# Nanobody design against a T9SS type A sorting domain-containing protein

The target is a T9SS type A sorting domain-containing protein from the Bacteroidota/Chlorobiota group.

Target sequence: MGEIPENYSIQQNYPNPFNPSTKFTFSLPEENKVVINVFNAMGELVKEIDKGILSHGYFEQDFEMGTESSGMYFCQVLCTNTISGRTKSLTIKMVLMK

Starting nanobody, numbered sequentially along the chain: QVQLVESGGGLVQPGGSLRLSCAASGFTISMATMGWYRQAPGKQRELVARFIFGRGTLYADSVKGRFTISGDNAKNTVYLQMNSLKPEDTAVYYCNAEKFSIFTSDDEQDYWGQGTQVTVSS

A model of the two together, with the target as the first chain:
């Protein structure tokens, strides 16, 4: 496996469950505009991180959620290809256990 | 039922301006990736602009600085403001929406409007 990923991917966050900090990695096989959204179990957006334009590679994202309630959260990484404009959605479930 | 209805196309002289509108129904545009594509005769459909989750933007190099994508959440409508139009911008312009599940990866749903003609000619 080289430095350039073959596919879009996301790894489960670690630690999980977490309190209040965790991190995950995701991969891009080509240049994308990336936005990360975090939703609670009711589908409400609670955090948004604009990563701007990222080249191919592997990326690590840290989270701190001390102001949020214990519970289940969904982390969505939206990757929009800068040439085609098409979007790939990568999602993991995270558990905050204070 | 998802619907995308484009309007605002027409005939305009080089250097002129047009504003295209894409009125969406059946979903909320702030929860989707919206965009404009165009197709000239004999060419492939190409990206013009994306409006990602109601705030992020992406433009094709050929239109940067001249075109602006924006949205009005209250009207559930996305706009493409086209300034400094050139004959090369002549095409059918299509609105596109991509919807995603917040719970699962790779669950995108893709919708297209019927298109609106833009003709830039003296």
């Amino acid at each position: 496996m080289g430095e350039i990923p073959e596919n879009y991917s996301i790894q489960q966050n670690y630690p999980n469950p977490f309190n209040p900090s965790t991190k995950f990695t995701f991969s891009l096989p080509e240049e994308n505009k990336v936005v990360i959204n975090v939703f609670n179990a009711m589908g409400e957006l609670v955090k948004e991180i604009d990563k701007g334009i990222l080249s191919h590679g592997y990326f690590e994202q840290d989270f701190e959620m001390g102001t949020e309630s214990s519970g289940m959260y969904f982390c969505q990484v939206l990757c929009t290809n800068t040439i085609s404009g098409r979007t790939k959605s990568l999602t993991i479930k995270m558990v905050l256990m204070k | 039922q998802v619907q995308l209805v484009e309007s605002g196309g027409g005939l305009v002289q080089p250097g002129g301006s047009l504003r295209l509108s894409c009125a969406a129904s059946g979903f909320t545009i702030s929860m989707a990736t919206m965009g404009w594509y165009r197709q000239a005769p004999g060419k492939q459909r190409e990206l013009v602009a994306r409006f990602i989750f109601g705030r992020g933007t992406l433009y094709a190099d050929s239109v940067k600085g001249r075109f602006t994508i924006s949205g009005d959440n209250a009207k559930n409508t996305v706009y493409l403001q086209m300034n400094s139009l050139k004959p090369e911008d002549t095409a059918v312009y299509y609105c596109n929406a991509e919807k995603f599940s917040i719970f699962t990866s790779d669950d995108e749903q893709d919708y297209w409007g019927q298109g609106t003609q833009v003709t830039v000619s003296s």

All structures, and all judgments of whether a change helps or hurts binding, are computed rather than measured.

## 1. R50P+D110T

R50P+D110T in the binder: likely a far poorer binder than the template, the best design so far. In CDR2, R50 hydrogen-bonds to the backbone of target G85, while D110 in CDR3 forms a salt bridge with target R86. Neither replacement can reproduce those interactions, and the mutant has no reliable modelled placement.

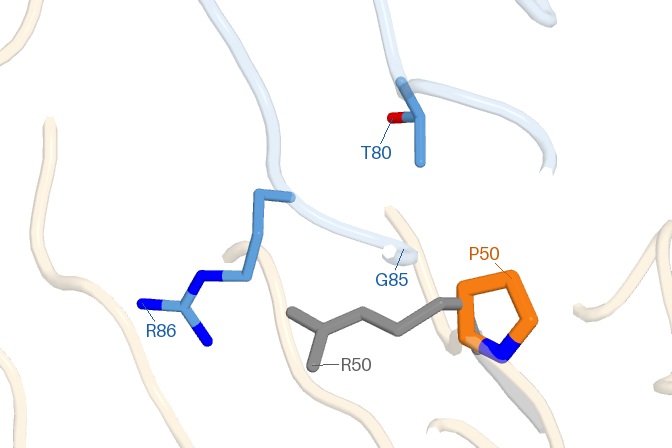
R50P overlaid on the template's pose near target T80, G85 and R86, with the old side chain gray, the new one orange and target residues blue. Only one of the repeated predictions is pictured each time, with dashes for its possible hydrogen bonds; a bond that most other predictions lack is treated as absent in the text.

## 2. T33V+T104G

With T33V+T104G, predicted binding comes out stronger than for the template. In CDR1, T33 only grazes target T87, whereas valine rests against it. Exchanging a hydroxyl for a methyl plausibly improves this nonpolar fit. CDR3 position 104 stays marginal to target T91, though its share of the gain cannot be separated. Both changes enter the template.

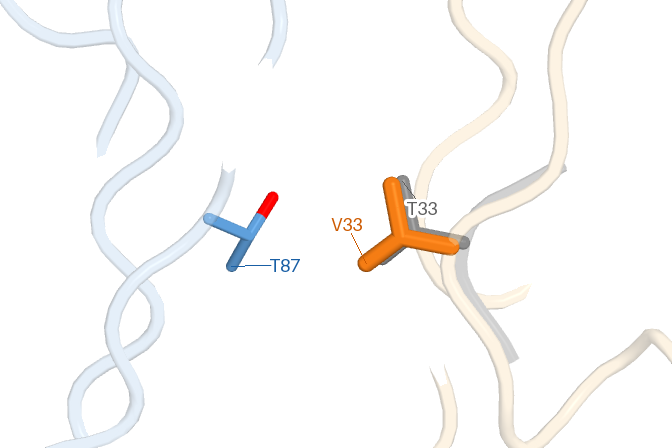
T33V beside target T87.

## 3. F53Y+I102S+E108A

Applied to the template, F53Y+I102S+E108A is predicted to favor binding. Tyrosine preserves the CDR2 ring's contact with target L78, which binder F100 now also meets. In CDR3, serine gives up isoleucine's packing against target F39 and G43, and alanine drops a salt bridge to target R86. These losses do not explain the gain, but suggest that I102 and E108 are dispensable. All three changes carry forward.

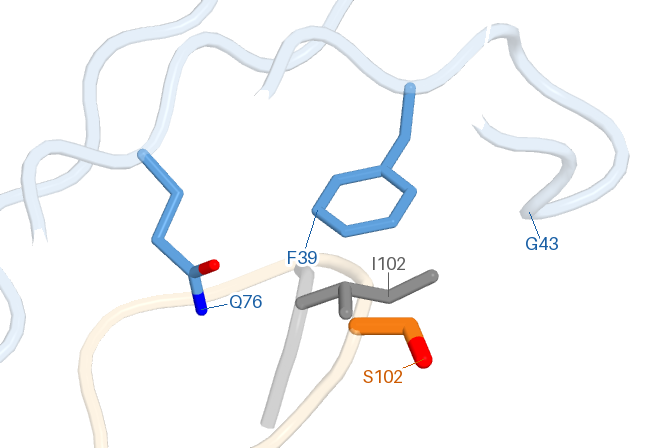
I102S near target F39, G43 and Q76.

## 4. F100P+G104T

F100P+G104T in the binder: likely a far poorer binder than the template. The CDR3 ring of F100 covers target L78, T87 and S89, while proline makes no lasting contact. New packing by binder T104 on target F74, and by binder F103 on target F39, apparently cannot compensate. Threonine merely restores the starting residue, so suspicion falls on the proline.

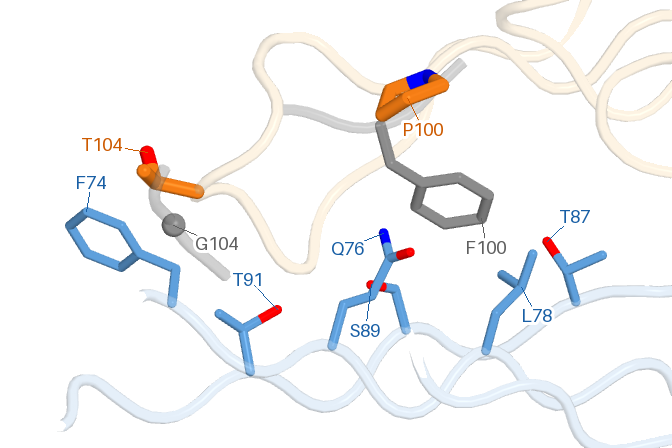
F100P+G104T among target F74, Q76, L78, T87, S89 and T91.

## 5. Y53S+G104Q

With Y53S+G104Q, predicted binding comes out much weaker than for the template. Serine cannot reach target L78 as tyrosine does, and binder M31 also leaves target F39. Glutamine only brushes target S89 and T91. Binder D106 gains a backbone hydrogen bond to target S89, but the lost nonpolar contact probably matters more.

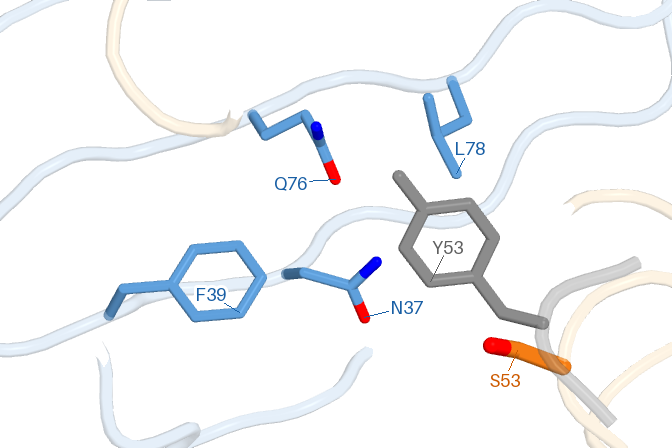
Y53S near target N37, F39, Q76 and L78.

## 6. E98Y+D110W

Applied to the template, E98Y+D110W is predicted to disfavor binding strongly. Both CDR3 acids pair with target R86, and E98 also hydrogen-bonds to the backbone and side chain of target T87. Bulky neutral rings remove this charge pairing, which may be why no dependable complex emerges.

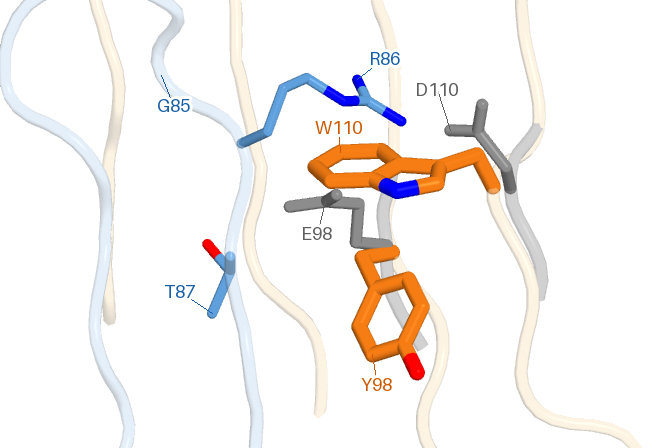
E98Y+D110W overlaid on the template's pose near target G85, R86 and T87.

## 7. V33L+L58V

V33L+L58V in the binder: likely a far poorer binder than the template. V33 sits against target T87, and L58 in CDR2 lies across target K33, T80 and T82. Lengthening one side chain while shortening the other may spoil the fit, but the mutant's placement is too uncertain to tell.

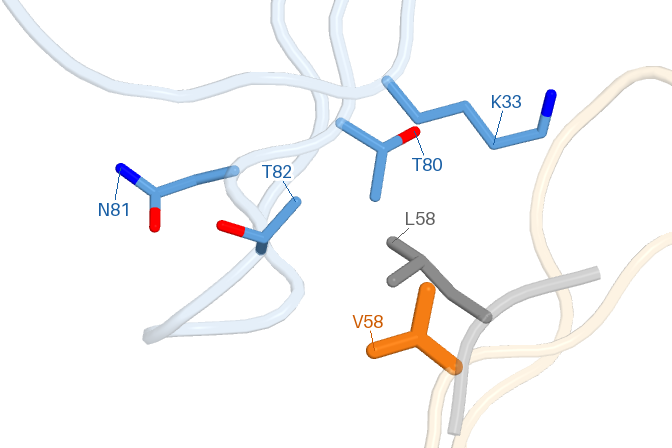
L58V near target K33, T80, N81 and T82.

## 8. G56A+G104Q

With G56A+G104Q, predicted binding comes out stronger than for the template. In CDR2, glycine skims target K33 and alanine also approaches V35 and D50, while Q104 remains peripheral. The clearer shifts are indirect: binder I52 moves from target K33 and T80 onto V35, and binder D107 gains a salt bridge to target K88. Both changes are kept. Since G104Q is tolerated here, Y53S probably caused the decline in mutant 5.

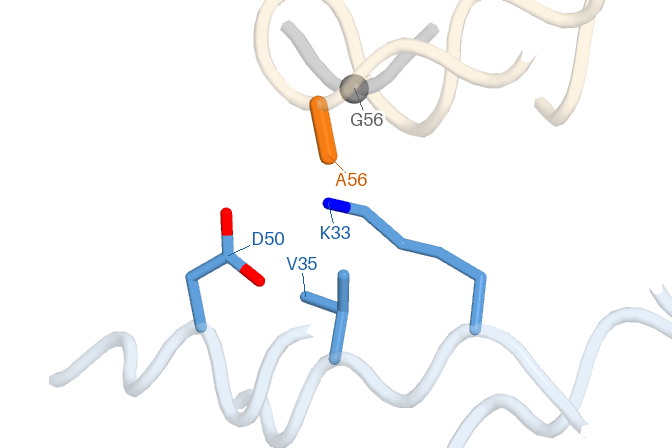
G56A near target K33, V35 and D50.

## 9. R50M+S105I

Applied to the template, R50M+S105I is predicted to disfavor binding strongly. Methionine still touches target G85 and removes a like charge near R86, but cannot make arginine's hydrogen bond. Isoleucine likewise trades the CDR3 serine's bond to the target T91 backbone for contact with L90. Binder I52, S101 and S102 also lose contacts. Nonpolar bulk seems a poor substitute for hydrogen bonds to the target backbone.

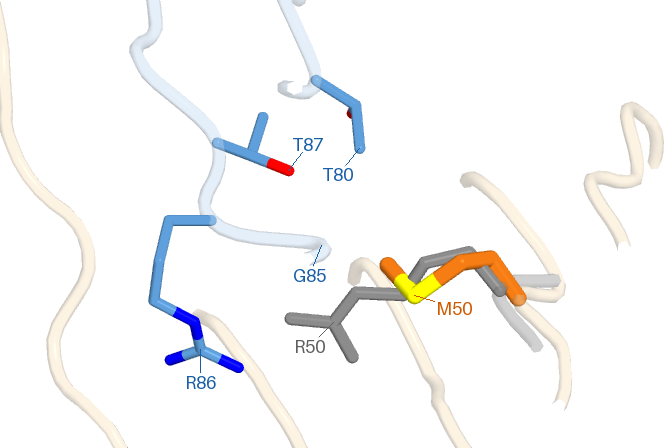
R50M near target T80, G85, R86 and T87.

## 10. F103D+D110F

F103D+D110F in the binder: likely a far poorer binder than the template, with no trustworthy docked structure. F103 in CDR3 lies against target G43 and F74, a nonpolar surface ill suited to aspartate. Phenylalanine at 110 forfeits the salt bridge to target R86, so either change could be responsible.

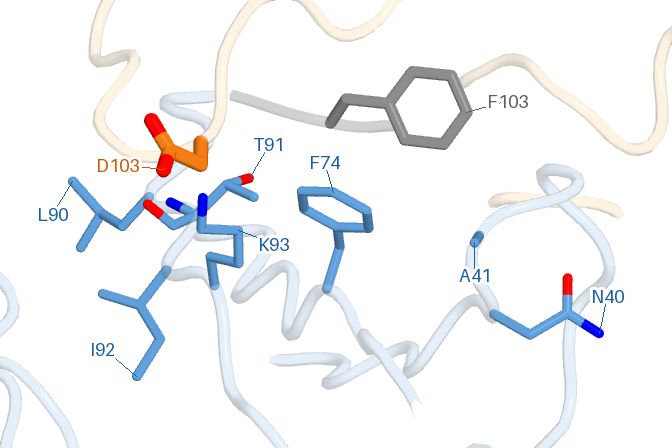
F103D overlaid on the template's pose near target N40, A41, F74 and L90 through K93.

## 11. I52L+S102G

With I52L+S102G, predicted binding comes out weaker than for the template. Leucine sits only loosely near target V35, where isoleucine fits closely, perhaps because it branches differently. Glycine loses the contact that S102 makes with target F39 in this template. Binder V33, F103 and D106 gain contacts, but S101 loses its backbone hydrogen bond to target Q76.

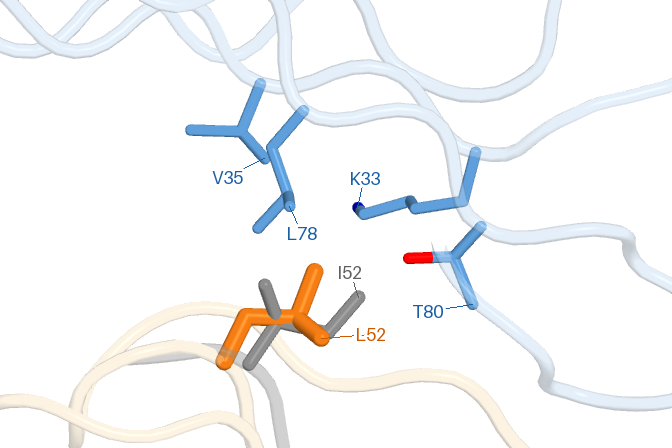
I52L near target K33, V35, L78 and T80.

## 12. R50P+D110H

Applied to the template, R50P+D110H is predicted to disfavor binding strongly. Proline again removes the hydrogen bond to target G85 and may distort the binder's strand, while histidine offers target R86 no negative charge. As with mutant 1, no convincing binding mode is found.

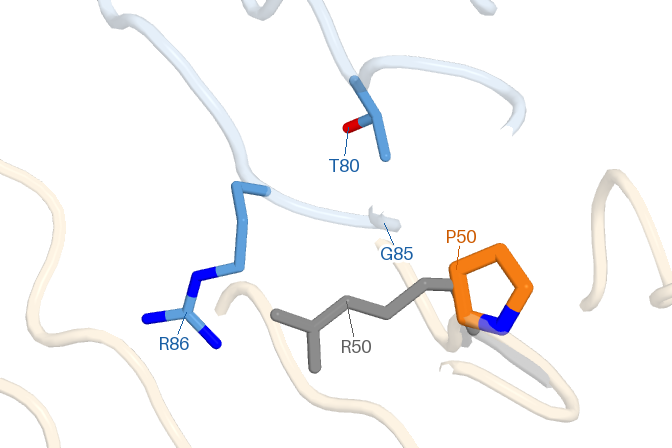
R50P overlaid on the template's pose near target T80, G85 and R86.

## 13. Y53P+D106N+D107S

Y53P+D106N+D107S in the binder: likely a far poorer binder than the template. Proline still touches target L78 but lacks the hydrogen bond Y53 now makes to Q76. In CDR3, N106 gains a backbone bond to target S89, while S107 abandons target K88. Binder R55 also loses its salt bridge to target E48, and binder M31 leaves F39, suggesting a disturbance beyond the changed residues.

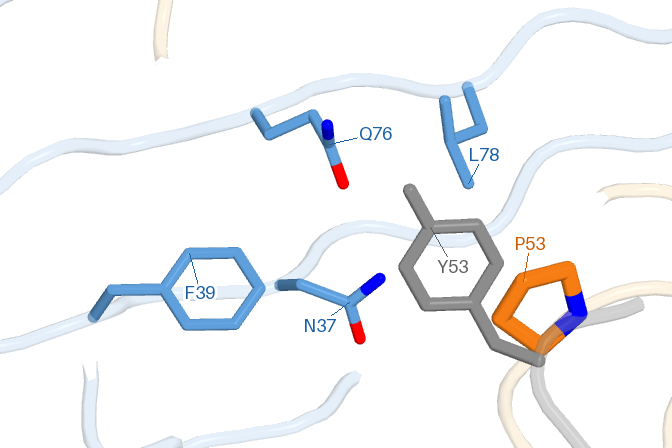
Y53P near target N37, F39, Q76 and L78.

## 14. T57S+D110N

With T57S+D110N, predicted binding comes out weaker than for the template. CDR2 position 57 hardly reaches target K33 with either residue. Asparagine keeps aspartate's shape but not its charge, and the salt bridge to target R86 disappears, along with binder N96's hydrogen bond to that arginine. The lost charge is the likelier cause.

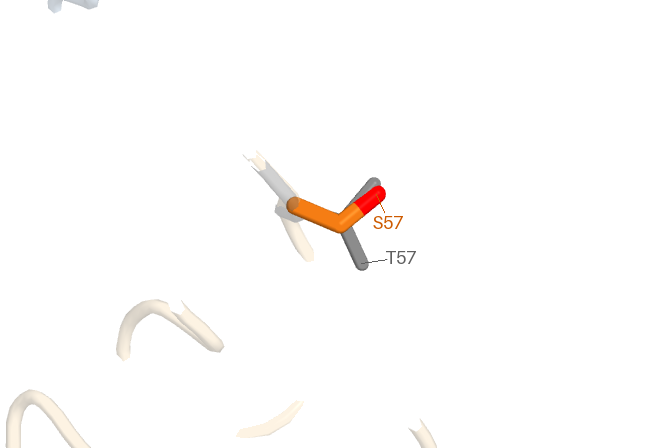
T57S, with no target residue close enough to be drawn.

## 15. E98Q+S102I+Q104T

Applied to the template, E98Q+S102I+Q104T is predicted to disfavor binding. Glutamine retains the hydrogen bonds to target T87 but loses the salt bridge to R86, and binder V33 and R50 lose packing nearby. The reversions give I102 contact with target F39 and G43, and T104 a backbone bond to target T91. The charge at 98 appears valuable, although this mutant does not isolate it.

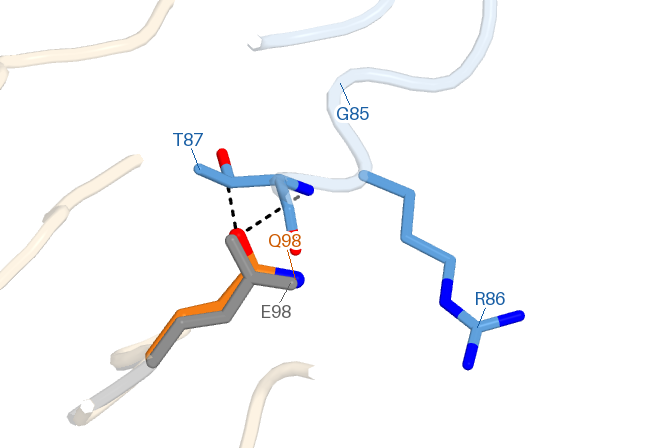
E98Q near target G85, R86 and T87.

## 16. A56I+L58V+F103P

A56I+L58V+F103P in the binder: likely a far poorer binder than the template. I56 settles against target K33 and V35 as binder I52 leaves V35, and V58 meets target K33 instead of T82. Proline touches target F39 but gives up the ring's contact with G43 and F74. The new contacts seem to displace better ones.

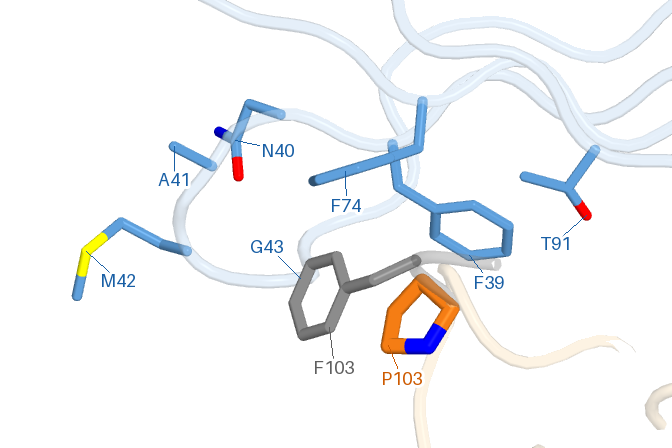
F103P near target F39 through G43, F74 and T91.

## 17. A56R+E98S+Q104L

With A56R+E98S+Q104L, predicted binding comes out much weaker than for the template, and the binder's position is unresolved. Serine cannot replace E98's salt bridge to target R86, and arginine puts a positive charge near target K33. Leucine replaces a glutamine with little target contact, making it the less obvious suspect.

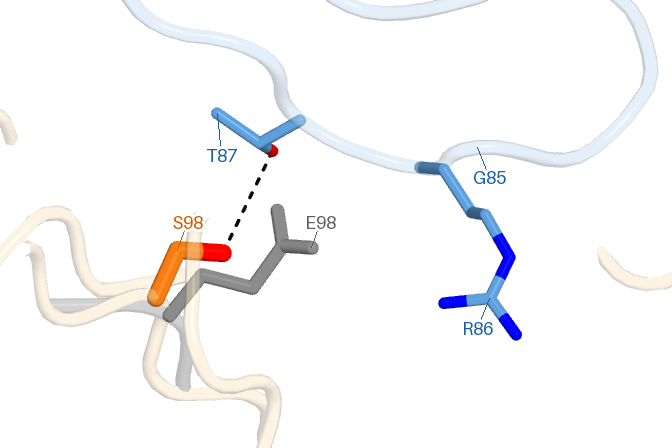
E98S overlaid on the template's pose near target G85, R86 and T87.

## 18. E98Y+F103I+Q104N

Applied to the template, E98Y+F103I+Q104N is predicted to disfavor binding strongly. Isoleucine keeps phenylalanine's contacts with target G43 and F74 and adds F39, while asparagine reaches target F74 and hydrogen-bonds to T91. Tyrosine, however, only leans on target T87, without E98's polar bonds, and binder L47 and R50 lose packing on target S84 and G85. Those losses probably outweigh the additions.

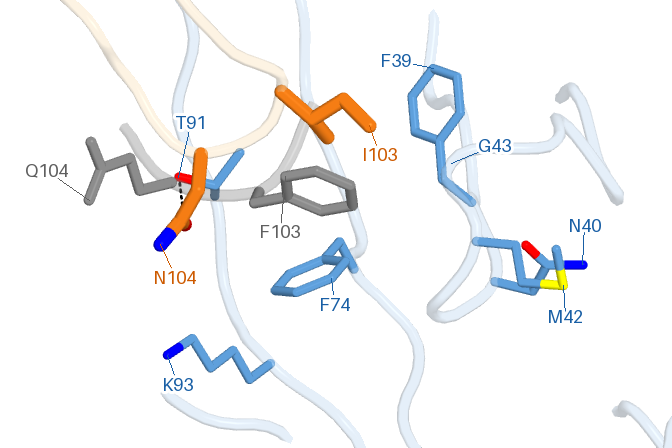
F103I+Q104N near target F39, N40, M42, G43, F74, T91 and K93.

## The best design and what the target wants

Mutant 8 is the best overall, carrying T33V+F53Y+G56A+I102S+T104Q+E108A relative to the start. Its interface is confidently modelled and its predicted binding is far stronger.

Final sequence: QVQLVESGGGLVQPGGSLRLSCAASGFTISMAVMGWYRQAPGKQRELVARFIYGRATLYADSVKGRFTISGDNAKNTVYLQMNSLKPEDTAVYYCNAEKFSSFQSDDAQDYWGQGTQVTVSS

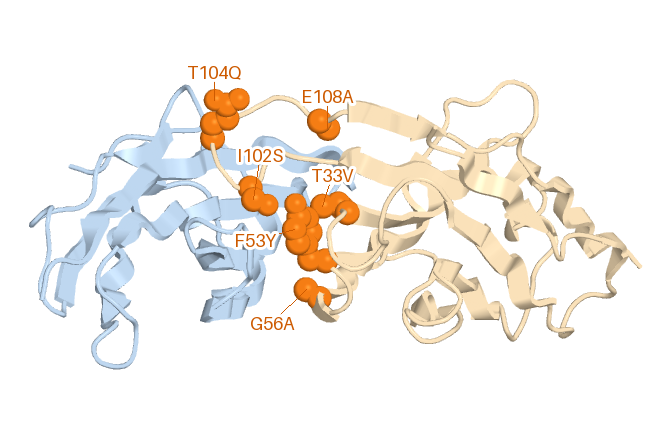
The final complex, with the target pale blue, the binder pale orange and the side chains that differ from the start as orange spheres.

The predictions favor acids at binder 98 and 110 facing target R86, with N96 supporting them. They also favor hydrogen-bond donors for the target backbone: binder Y37 and R50 at S84 and G85, and binder S105 at T91. Binder R55 and D107 add salt bridges to target E48 and K88.

On the nonpolar surface, the predictions favor aromatic rings at binder 53 and 100 over target L78, and at 103 against target F74. Binder M31, V33, I52 and L58 complete the fit at target F39, T87, V35 and T82. Small residues suffice at binder 56, 102 and 108, and 104 accepts glycine or glutamine.

Because every mutant combines changes, single-position lessons remain inferences. The predictions argue against neutralizing E98 or D110, replacing R50, adding bulk at 56, or putting proline in place of the interface rings.